# Designing a minibinder for a bacterial anti-sigma factor antagonist

The target is a bacterial anti-sigma factor antagonist.

Target sequence: MKATVENKRGITVIHLEGEIEYVHSNLLEQKIDELYASKRNEKLIFNLEGLQFVGSTGIKPFIQMLKRLNQKKGMKPRFVGLPPEYERLFKAYETKKKPFSIFDSEQSALKSYRQKMWTKKGNA

Starting binder sequence: MYVVLLREDGKPFVVLLPEEEAKRVAKENGVPPYPFEVVKVIMEFEGGDVNIRIIPKEEEENQ

Predicted starting complex, target first:
Amino acid sequence: MKATVENKRGITVIHLEGEIEYVHSNLLEQKIDELYASKRNEKLIFNLEGLQFVGSTGIKPFIQMLKRLNQKKGMKPRFVGLPPEYERLFKAYETKKKPFSIFDSEQSALKSYRQKMWTKKGNA
Amino acid sequence: MYVVLLREDGKPFVVLLPEEEAKRVAKENGVPPYPFEVVKVIMEFEGGDVNIRIIPKEEEENQ
Repeated sequence: MKATVENKRGITVIHLEGEIEYVHSNLLEQKIDELYASKRNEKLIFNLEGLQFVGSTGIKPFIQMLKRLNQKKGMKPRFVGLPPEYERLFKAYETKKKPFSIFDSEQSALKSYRQKMWTKKGNA
Repeated sequence: MYVVLLREDGKPFVVLLPEEEAKRVAKENGVPPYPFEVVKVIMEFEGGDVNIRIIPKEEEENQ
């Protein structure tokens, strides 16, 4: 598995590629924790387009790791590039309080961190 | 994107942060405060190992 980390206008985008093995989820979680050891409400996007889920024994631990990240204080990850057959699996693991934030494209996930019309939504 | 190099148990590890946060974290952890801007960080997972490559912003000028 390969993870490429980029910053796009204050938003951290993590592109994941290749096969998910059982040990990769804990290692990736450890590296994310080290990268963001300072706390905080980081703007984070996981782009999963390059991941190969087929035949993977690590898929369940991977979703459980994403669930843990989704529940961390100050972390609000967005997920893109999820194959339709796996979207149902993600929803089966999510909690009602903190559902997975799944987007159709990286661009729409990037836009989700920008508030252009905030002044009119509070009146409804 | 900025990099701060930290040590834990004698092992180096990498922290990615915005510039102001990178300066603050480096100072708080008593490490040399020389954050540098990067374009990418590439993590390659091979079995139980992780290899980290850092692509600095200046690499584009050399091409």

Every structure and binding outcome described here is a computational prediction rather than a measurement.

## Variant 1

Problem: What do Phe13Leu in the binder's second strand and Lys40Glu in its third do?

Solution: Predicted binding is reduced, and both mutations are dropped. In the starting design, Phe13 rests against target Glu34, and Lys40 against target Thr4 and Glu6. The variant has no reliable placement, but repulsion between the new glutamate and Glu6 is one plausible cause.

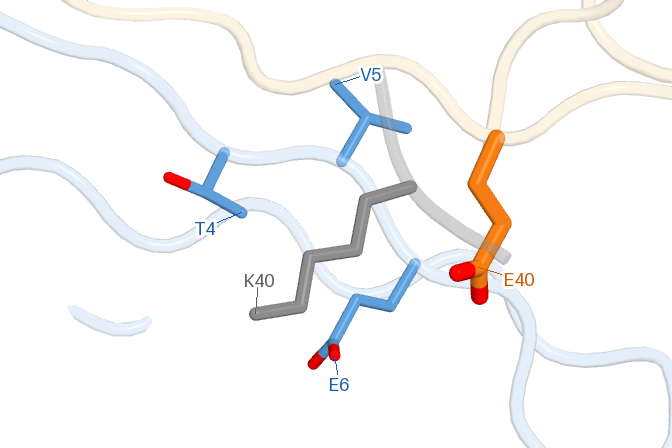
Lys40Glu overlaid on the earlier pose, with the old side chain gray, the new one orange, and target Thr4, Val5 and Glu6 blue. Only one of the repeated predictions is pictured each time, with dashes for its possible hydrogen bonds; the text counts only contacts that most of the models share.

## Variant 2

Problem: How do the larger strand residues of Val15Tyr and Val41Gln fare?

Solution: The calculation disfavors them. Val15 only grazes target Glu34 and Leu35, while Val41 shares a backbone hydrogen bond with target Val5. The new binding geometry is uncertain, though losing two strand-favoring valines may loosen the binder's sheet.

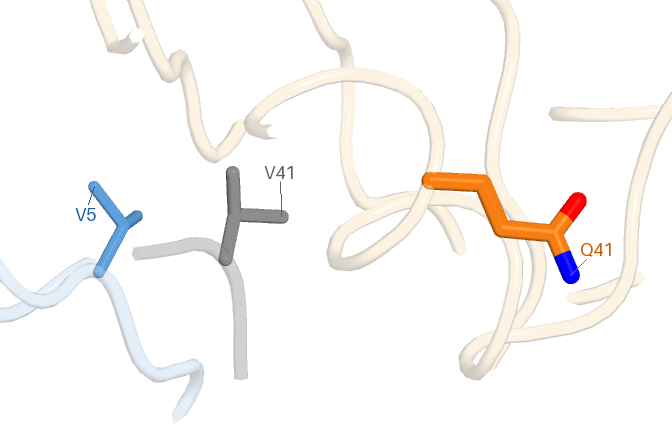
Val41Gln overlaid on the earlier pose beside target Val5.

## Variant 3

Problem: What comes of shortening two binder loop side chains with Val38Ala and Glu58Ser?

Solution: Predicted binding is essentially unchanged, so the working design stays. Neither position holds a steady contact with the target before or after. Binder Val14 gains packing against target Leu35, without an evident benefit.

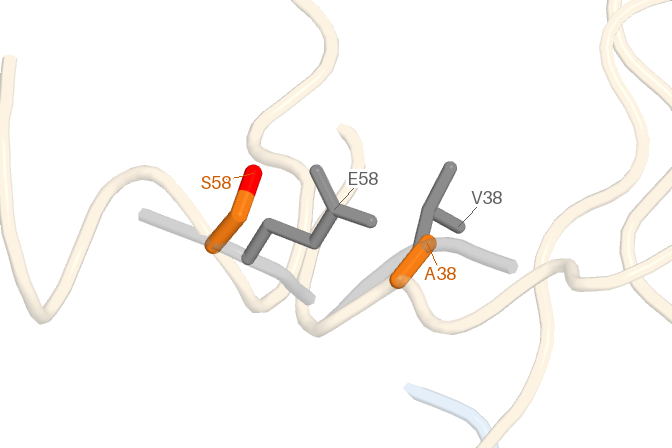
A close view of Val38Ala and Glu58Ser.

## Variant 4

Problem: How does the complex respond to Arg24His in the binder's helix and Val50Glu in its fourth strand?

Solution: Predicted affinity decreases sharply, leaving no dependable pose. Arg24 has no steady target partner, but Val50 lies against target Leu27 and Lys31. A carboxylate may be costly to bury beside leucine, even with a lysine nearby, although the two mutations cannot be separated.

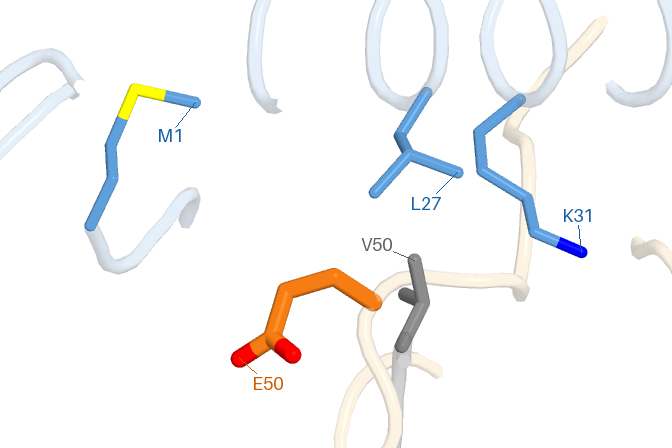
Val50Glu overlaid on the earlier pose near target Met1, Leu27 and Lys31.

## Variant 5

Problem: What if two binder strands take neutral amides, through Phe13Gln and Lys40Gln?

Solution: The pair is computed to be roughly neutral and is not kept. Gln13 gives up the contact with target Glu34, while Gln40 still meets target Thr4 and Glu6 and adds a hydrogen bond to the latter. Either both positions are tolerant, or the loss and gain cancel.

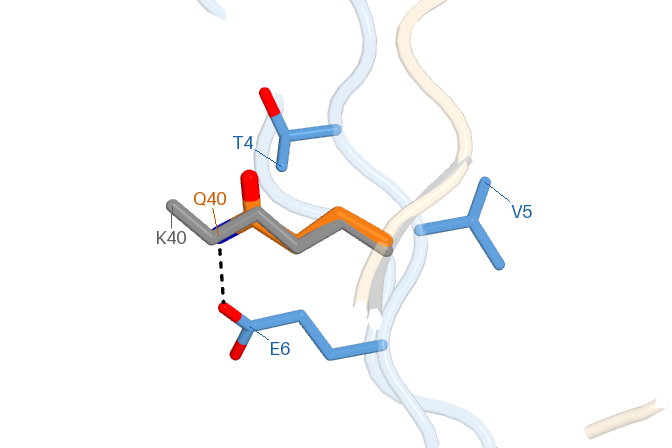
Lys40Gln with target Thr4, Val5 and Glu6.

## Variant 6

Problem: What happens when Lys40Tyr and Met43His put rings on the binder's third strand?

Solution: They are predicted to destabilize the complex greatly, and its arrangement becomes uncertain. Lys40 lies by target Thr4 and Glu6. Met43 forms a backbone hydrogen bond with target Ala3 and nestles against Ala3 and Lys31. Rigid rings may fit poorly where these flexible chains sit.

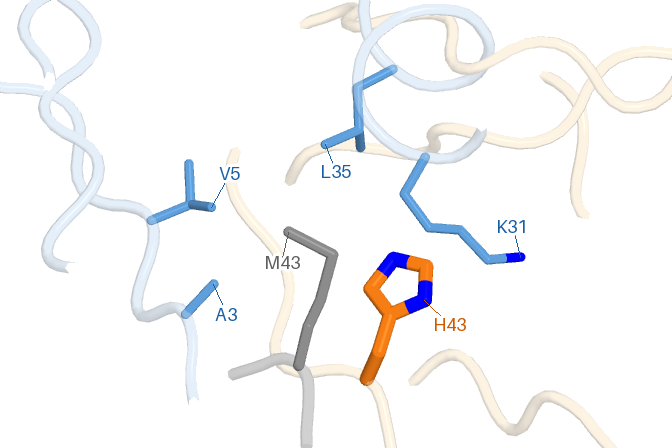
Met43His overlaid on the earlier pose among target Ala3, Val5, Lys31 and Leu35.

## Variant 7

Problem: How do the strand mutations Leu17Asn and Phe45Met affect the binder?

Solution: They are strongly disfavored by the calculation. Leu17 merely brushes target Leu35 and Ser38, whereas Phe45 contacts target Met1, His24, Leu27 and Leu28 and bonds to the Met1 backbone. The variant's pose is unreliable, but methionine may not cover this largely hydrophobic patch as a broad ring does.

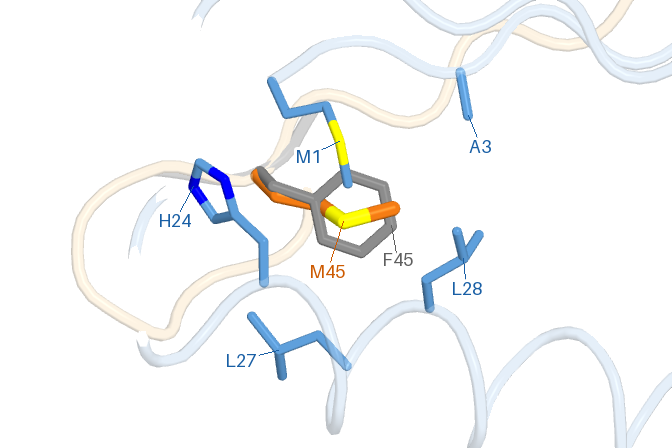
Phe45Met among target Met1, Ala3, His24, Leu27 and Leu28.

## Variant 8

Problem: What follows from Glu21Tyr in the binder's helix and Val50Ser in its fourth strand?

Solution: Predicted affinity decreases, with no clear docking position. Tyrosine cannot reproduce the salt bridges from Glu21 to target Lys39 and Arg40, and serine offers target Leu27 and Lys31 less nonpolar surface than valine. Either loss could be responsible.

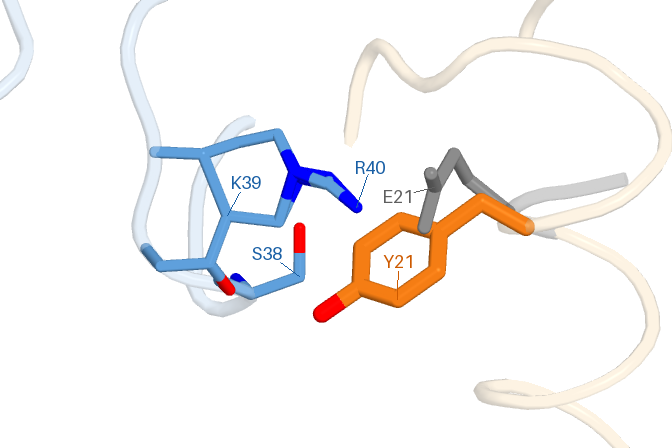
Glu21Tyr overlaid on the earlier pose near target Ser38, Lys39 and Arg40.

## Variant 9

Problem: What about Val14Ala in the binder's second strand together with Glu21Asn?

Solution: This combination is computed to be unfavorable, and its geometry is unresolved. Val14 lightly touches target Glu34 and Leu35, and alanine has less reach and less preference for strands. Asparagine also removes the charge facing target Lys39 and Arg40, which may contribute.

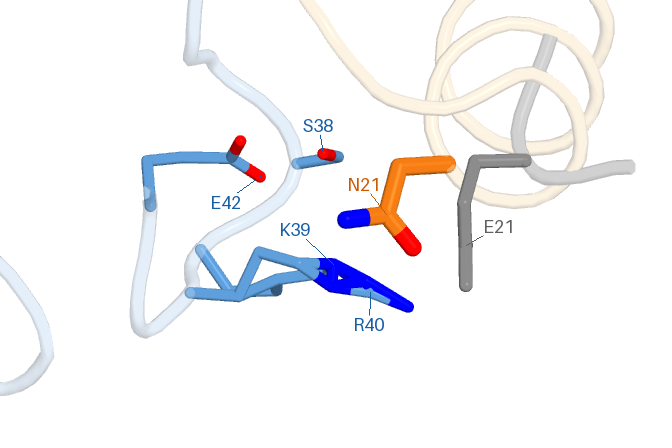
Glu21Asn overlaid on the earlier pose near target Ser38, Lys39, Arg40 and Glu42.

## Variant 10

Problem: What do Val50Ile and Ile52His, neighbors on the binder's fourth strand, do together?

Solution: Predicted binding is greatly improved, and this becomes the working design. Ile50 keeps the contacts with target Leu27 and Lys31, and His52 keeps the one with Lys31. Elsewhere, binder Pro12 gains a backbone hydrogen bond to that lysine, binder Phe36 settles against target Val5 and Glu6, and binder Met1 leaves target Asn7.

Lysine has a nonpolar stem and a charged tip, so a hydrophobic residue beside a polar ring may suit it well. The distant changes suggest that the wider interface also adjusts.

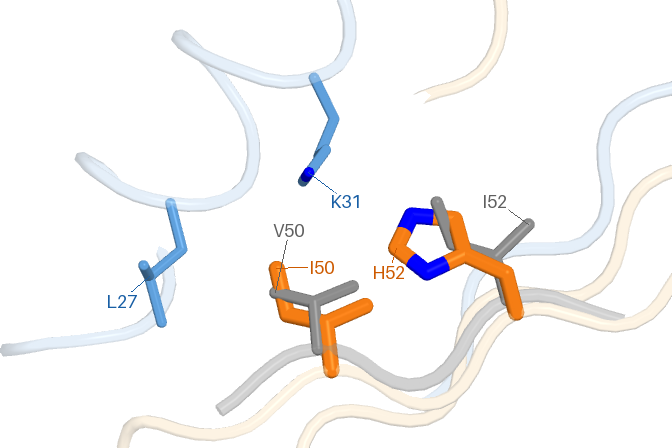
Val50Ile and Ile52His with target Leu27 and Lys31.

## Variant 11

Problem: What is the effect of removing two negative charges from binder loops with Asp9Asn and Glu58Ser?

Solution: Predicted affinity increases, and both mutations join the working design. Neither position steadily touches the target in either form, so direct contacts do not explain the gain.

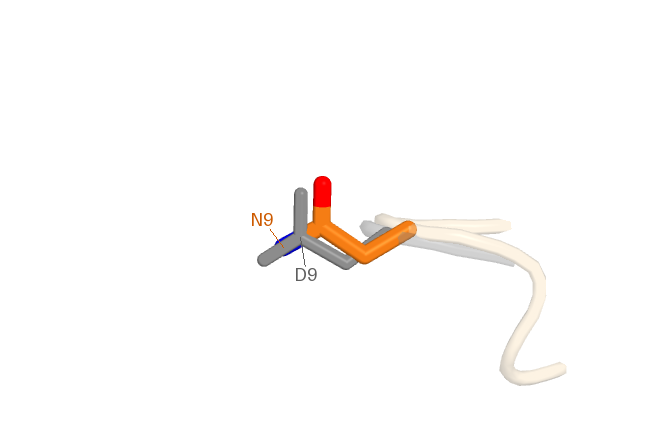
A close view of Asp9Asn.

## Variant 12

Problem: How does the binder fare with Val14Ala in a strand and Phe36Ala in a loop?

Solution: Predicted binding is much reduced, and the working design stays. Val14 now sits against target Leu35, and Phe36 spans target Val5, Glu6, Asn7 and Thr12. The variant cannot be placed reliably, but two methyl groups would probably leave much of that surface uncovered.

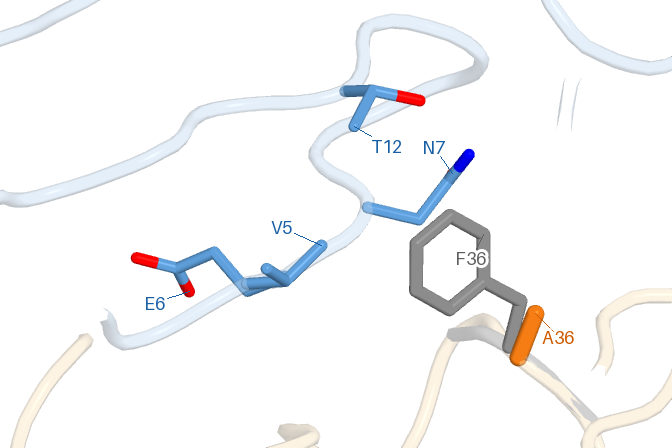
Phe36Ala with target Val5, Glu6, Asn7 and Thr12.

## Variant 13

Problem: What do the binder loop mutations Pro18Glu and Phe36His bring?

Solution: The calculation strongly disfavors them and finds no convincing pose. Histidine retains a ring, but a smaller, more polar one that may suit the site around target Val5 and Thr12 less well. Pro18 has no steady target contact, though replacing it could loosen its loop.

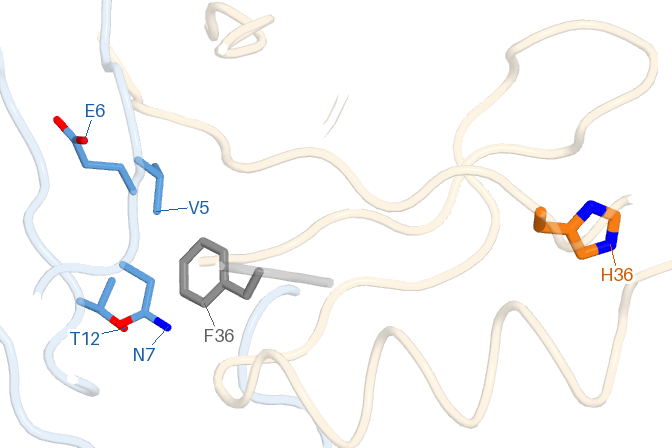
Phe36His overlaid on the earlier pose near target Val5, Glu6, Asn7 and Thr12.

## Variant 14

Problem: What results from Leu16Ile in the binder's second strand and Gly48Gln in a loop?

Solution: A large destabilization is predicted, with the binder's position left in doubt. In the working design, Leu16 contacts target Leu35 and Tyr36 and shares a backbone hydrogen bond with Leu35, while Gly48 skims target Leu27. Branching nearer the backbone could disturb the first site, or the loop may need glycine's flexibility.

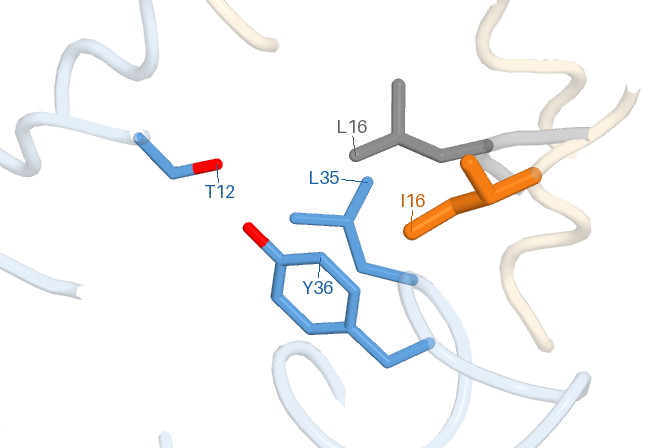
Leu16Ile overlaid on the earlier pose near target Thr12, Leu35 and Tyr36.

## Variant 15

Problem: What if one binder strand loses a proline and another gains one, through Pro12Ile and Glu44Pro?

Solution: The exchange is computed to be highly unfavorable, and no trustworthy pose emerges. Pro12 bonds through its backbone to target Lys31. Glu44 hardly meets target Met1 and Lys2, but lies between two residues that pair with the target's backbone. Proline lacks an amide hydrogen and could distort that strand.

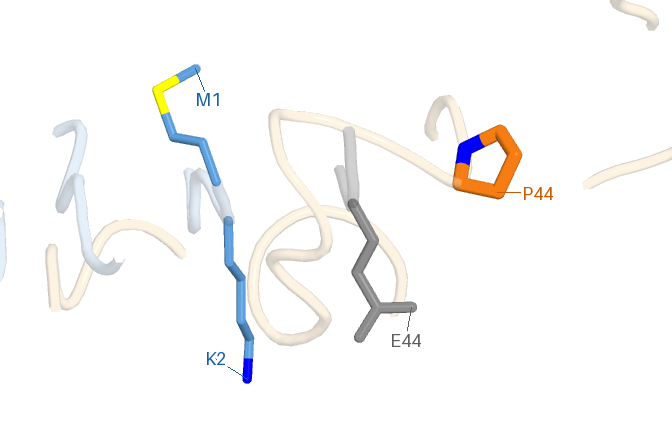
Glu44Pro overlaid on the earlier pose beside target Met1 and Lys2.

## Variant 16

Problem: What happens when two hydrophobic binder residues trade places in Leu16Phe and Phe45Leu?

Solution: Predicted affinity decreases steeply, and the fit is uncertain. Phenylalanine may crowd target Leu35 and Tyr36, while leucine may underfill the patch formed by target Met1, His24, Leu27 and Leu28. The composition is identical, so where each shape sits appears to matter.

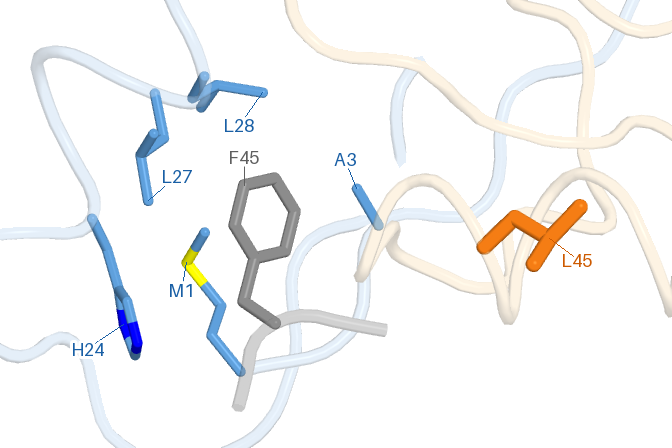
Phe45Leu overlaid on the earlier pose among target Met1, Ala3, His24, Leu27 and Leu28.

## Variant 17

Problem: How does Leu16Phe behave when paired with Phe45Arg?

Solution: These mutations are predicted to destabilize the complex severely, again without a settled pose. Arginine would bring a charge to the nonpolar surface of target Met1, Leu27 and Leu28. However, Leu16Phe is shared with the previous variant and could account for both results.

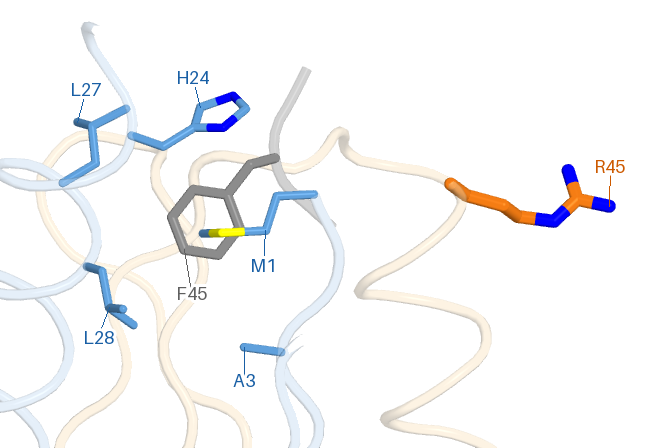
Phe45Arg overlaid on the earlier pose among target Met1, Ala3, His24, Leu27 and Leu28.

## Variant 18

Problem: What does Phe13Leu do alongside Ile50Val, which restores the binder's original valine?

Solution: Predicted binding stays about the same, and neither mutation is adopted. Leu13 still meets target Glu34, Val50 still meets target Leu27 and Lys31, and binder Ile42 gains a contact with target Thr4. This hints that Ile52His mattered more than Val50Ile in variant 10, although neither is tested alone.

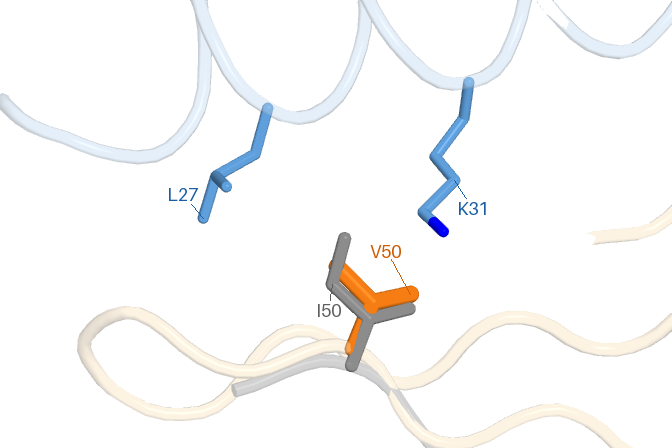
Ile50Val with target Leu27 and Lys31.

## Variant 19

Problem: How do Val15Ser in the binder's second strand and Phe36Pro in a loop turn out?

Solution: They are heavily disfavored by the calculation, which cannot place the binder with confidence. Proline probably cannot replace the aromatic contact with target Val5, Glu6, Asn7 and Thr12. Val15 makes only glancing contact with the target, but serine could weaken its strand.

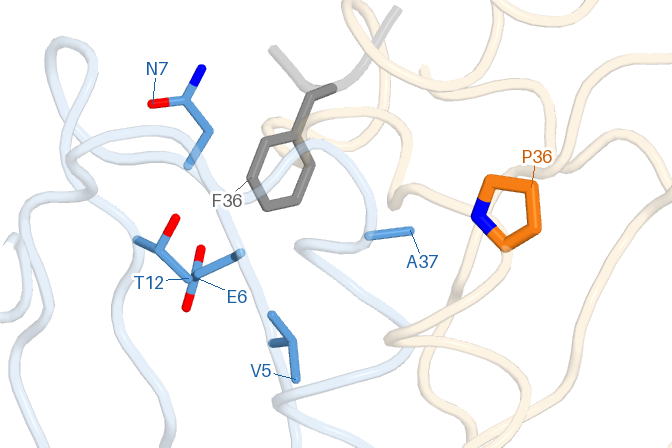
Phe36Pro overlaid on the earlier pose near target Val5, Glu6, Asn7, Thr12 and Ala37.

## What this target wants from a binder

The best design overall is variant 11, which carries Asp9Asn, Val50Ile, Ile52His and Glu58Ser. Its predicted binding is greatly improved over the start, and its interface is modelled with confidence.

Final binder sequence: MYVVLLRENGKPFVVLLPEEEAKRVAKENGVPPYPFEVVKVIMEFEGGDINHRIIPKSEEENQ

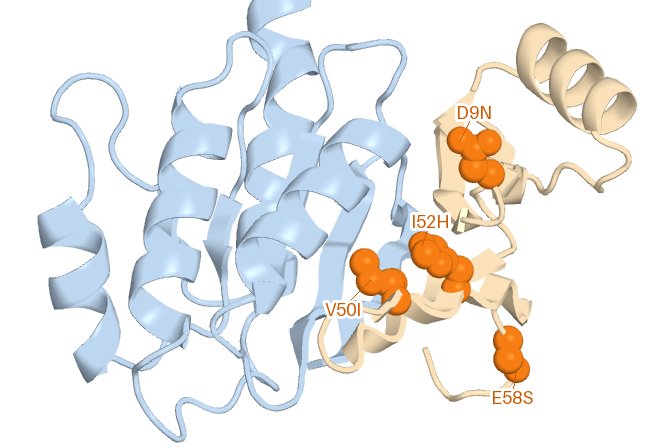
The final complex, with the target pale blue, the binder pale orange and the side chains that differ from the start as orange spheres.

The predictions favor a binder that pairs with the target's first strand. Binder Val41, Met43 and Phe45 form backbone hydrogen bonds with target Val5, Ala3 and Met1, respectively. Polar contacts extend this seam: binder Glu37 hydrogen-bonds to target Asn7, and binder Lys57 forms a salt bridge with target Glu6.

They also favor keeping phenylalanine at binder position 45, against target Met1, His24, Leu27 and Leu28, and at position 36, around target Val5 and Thr12. Along the target's helix, the hydrophobic binder residues Val14 and Leu16 cover Leu35. Target Lys31 is surrounded by the binder's flexible Met43, isoleucine or valine at position 50, and His52, with hydrogen bonds from His52 and the Pro12 backbone. Binder position 13 appears more forgiving, and position 40 seems to accept lysine or glutamine.

The predictions argue against shrinking those two phenylalanines, reshaping Leu16, making position 50 polar, placing an acid opposite target Glu6, or putting proline in the pairing strand. Because every variant carries two mutations, each of these preferences remains an inference.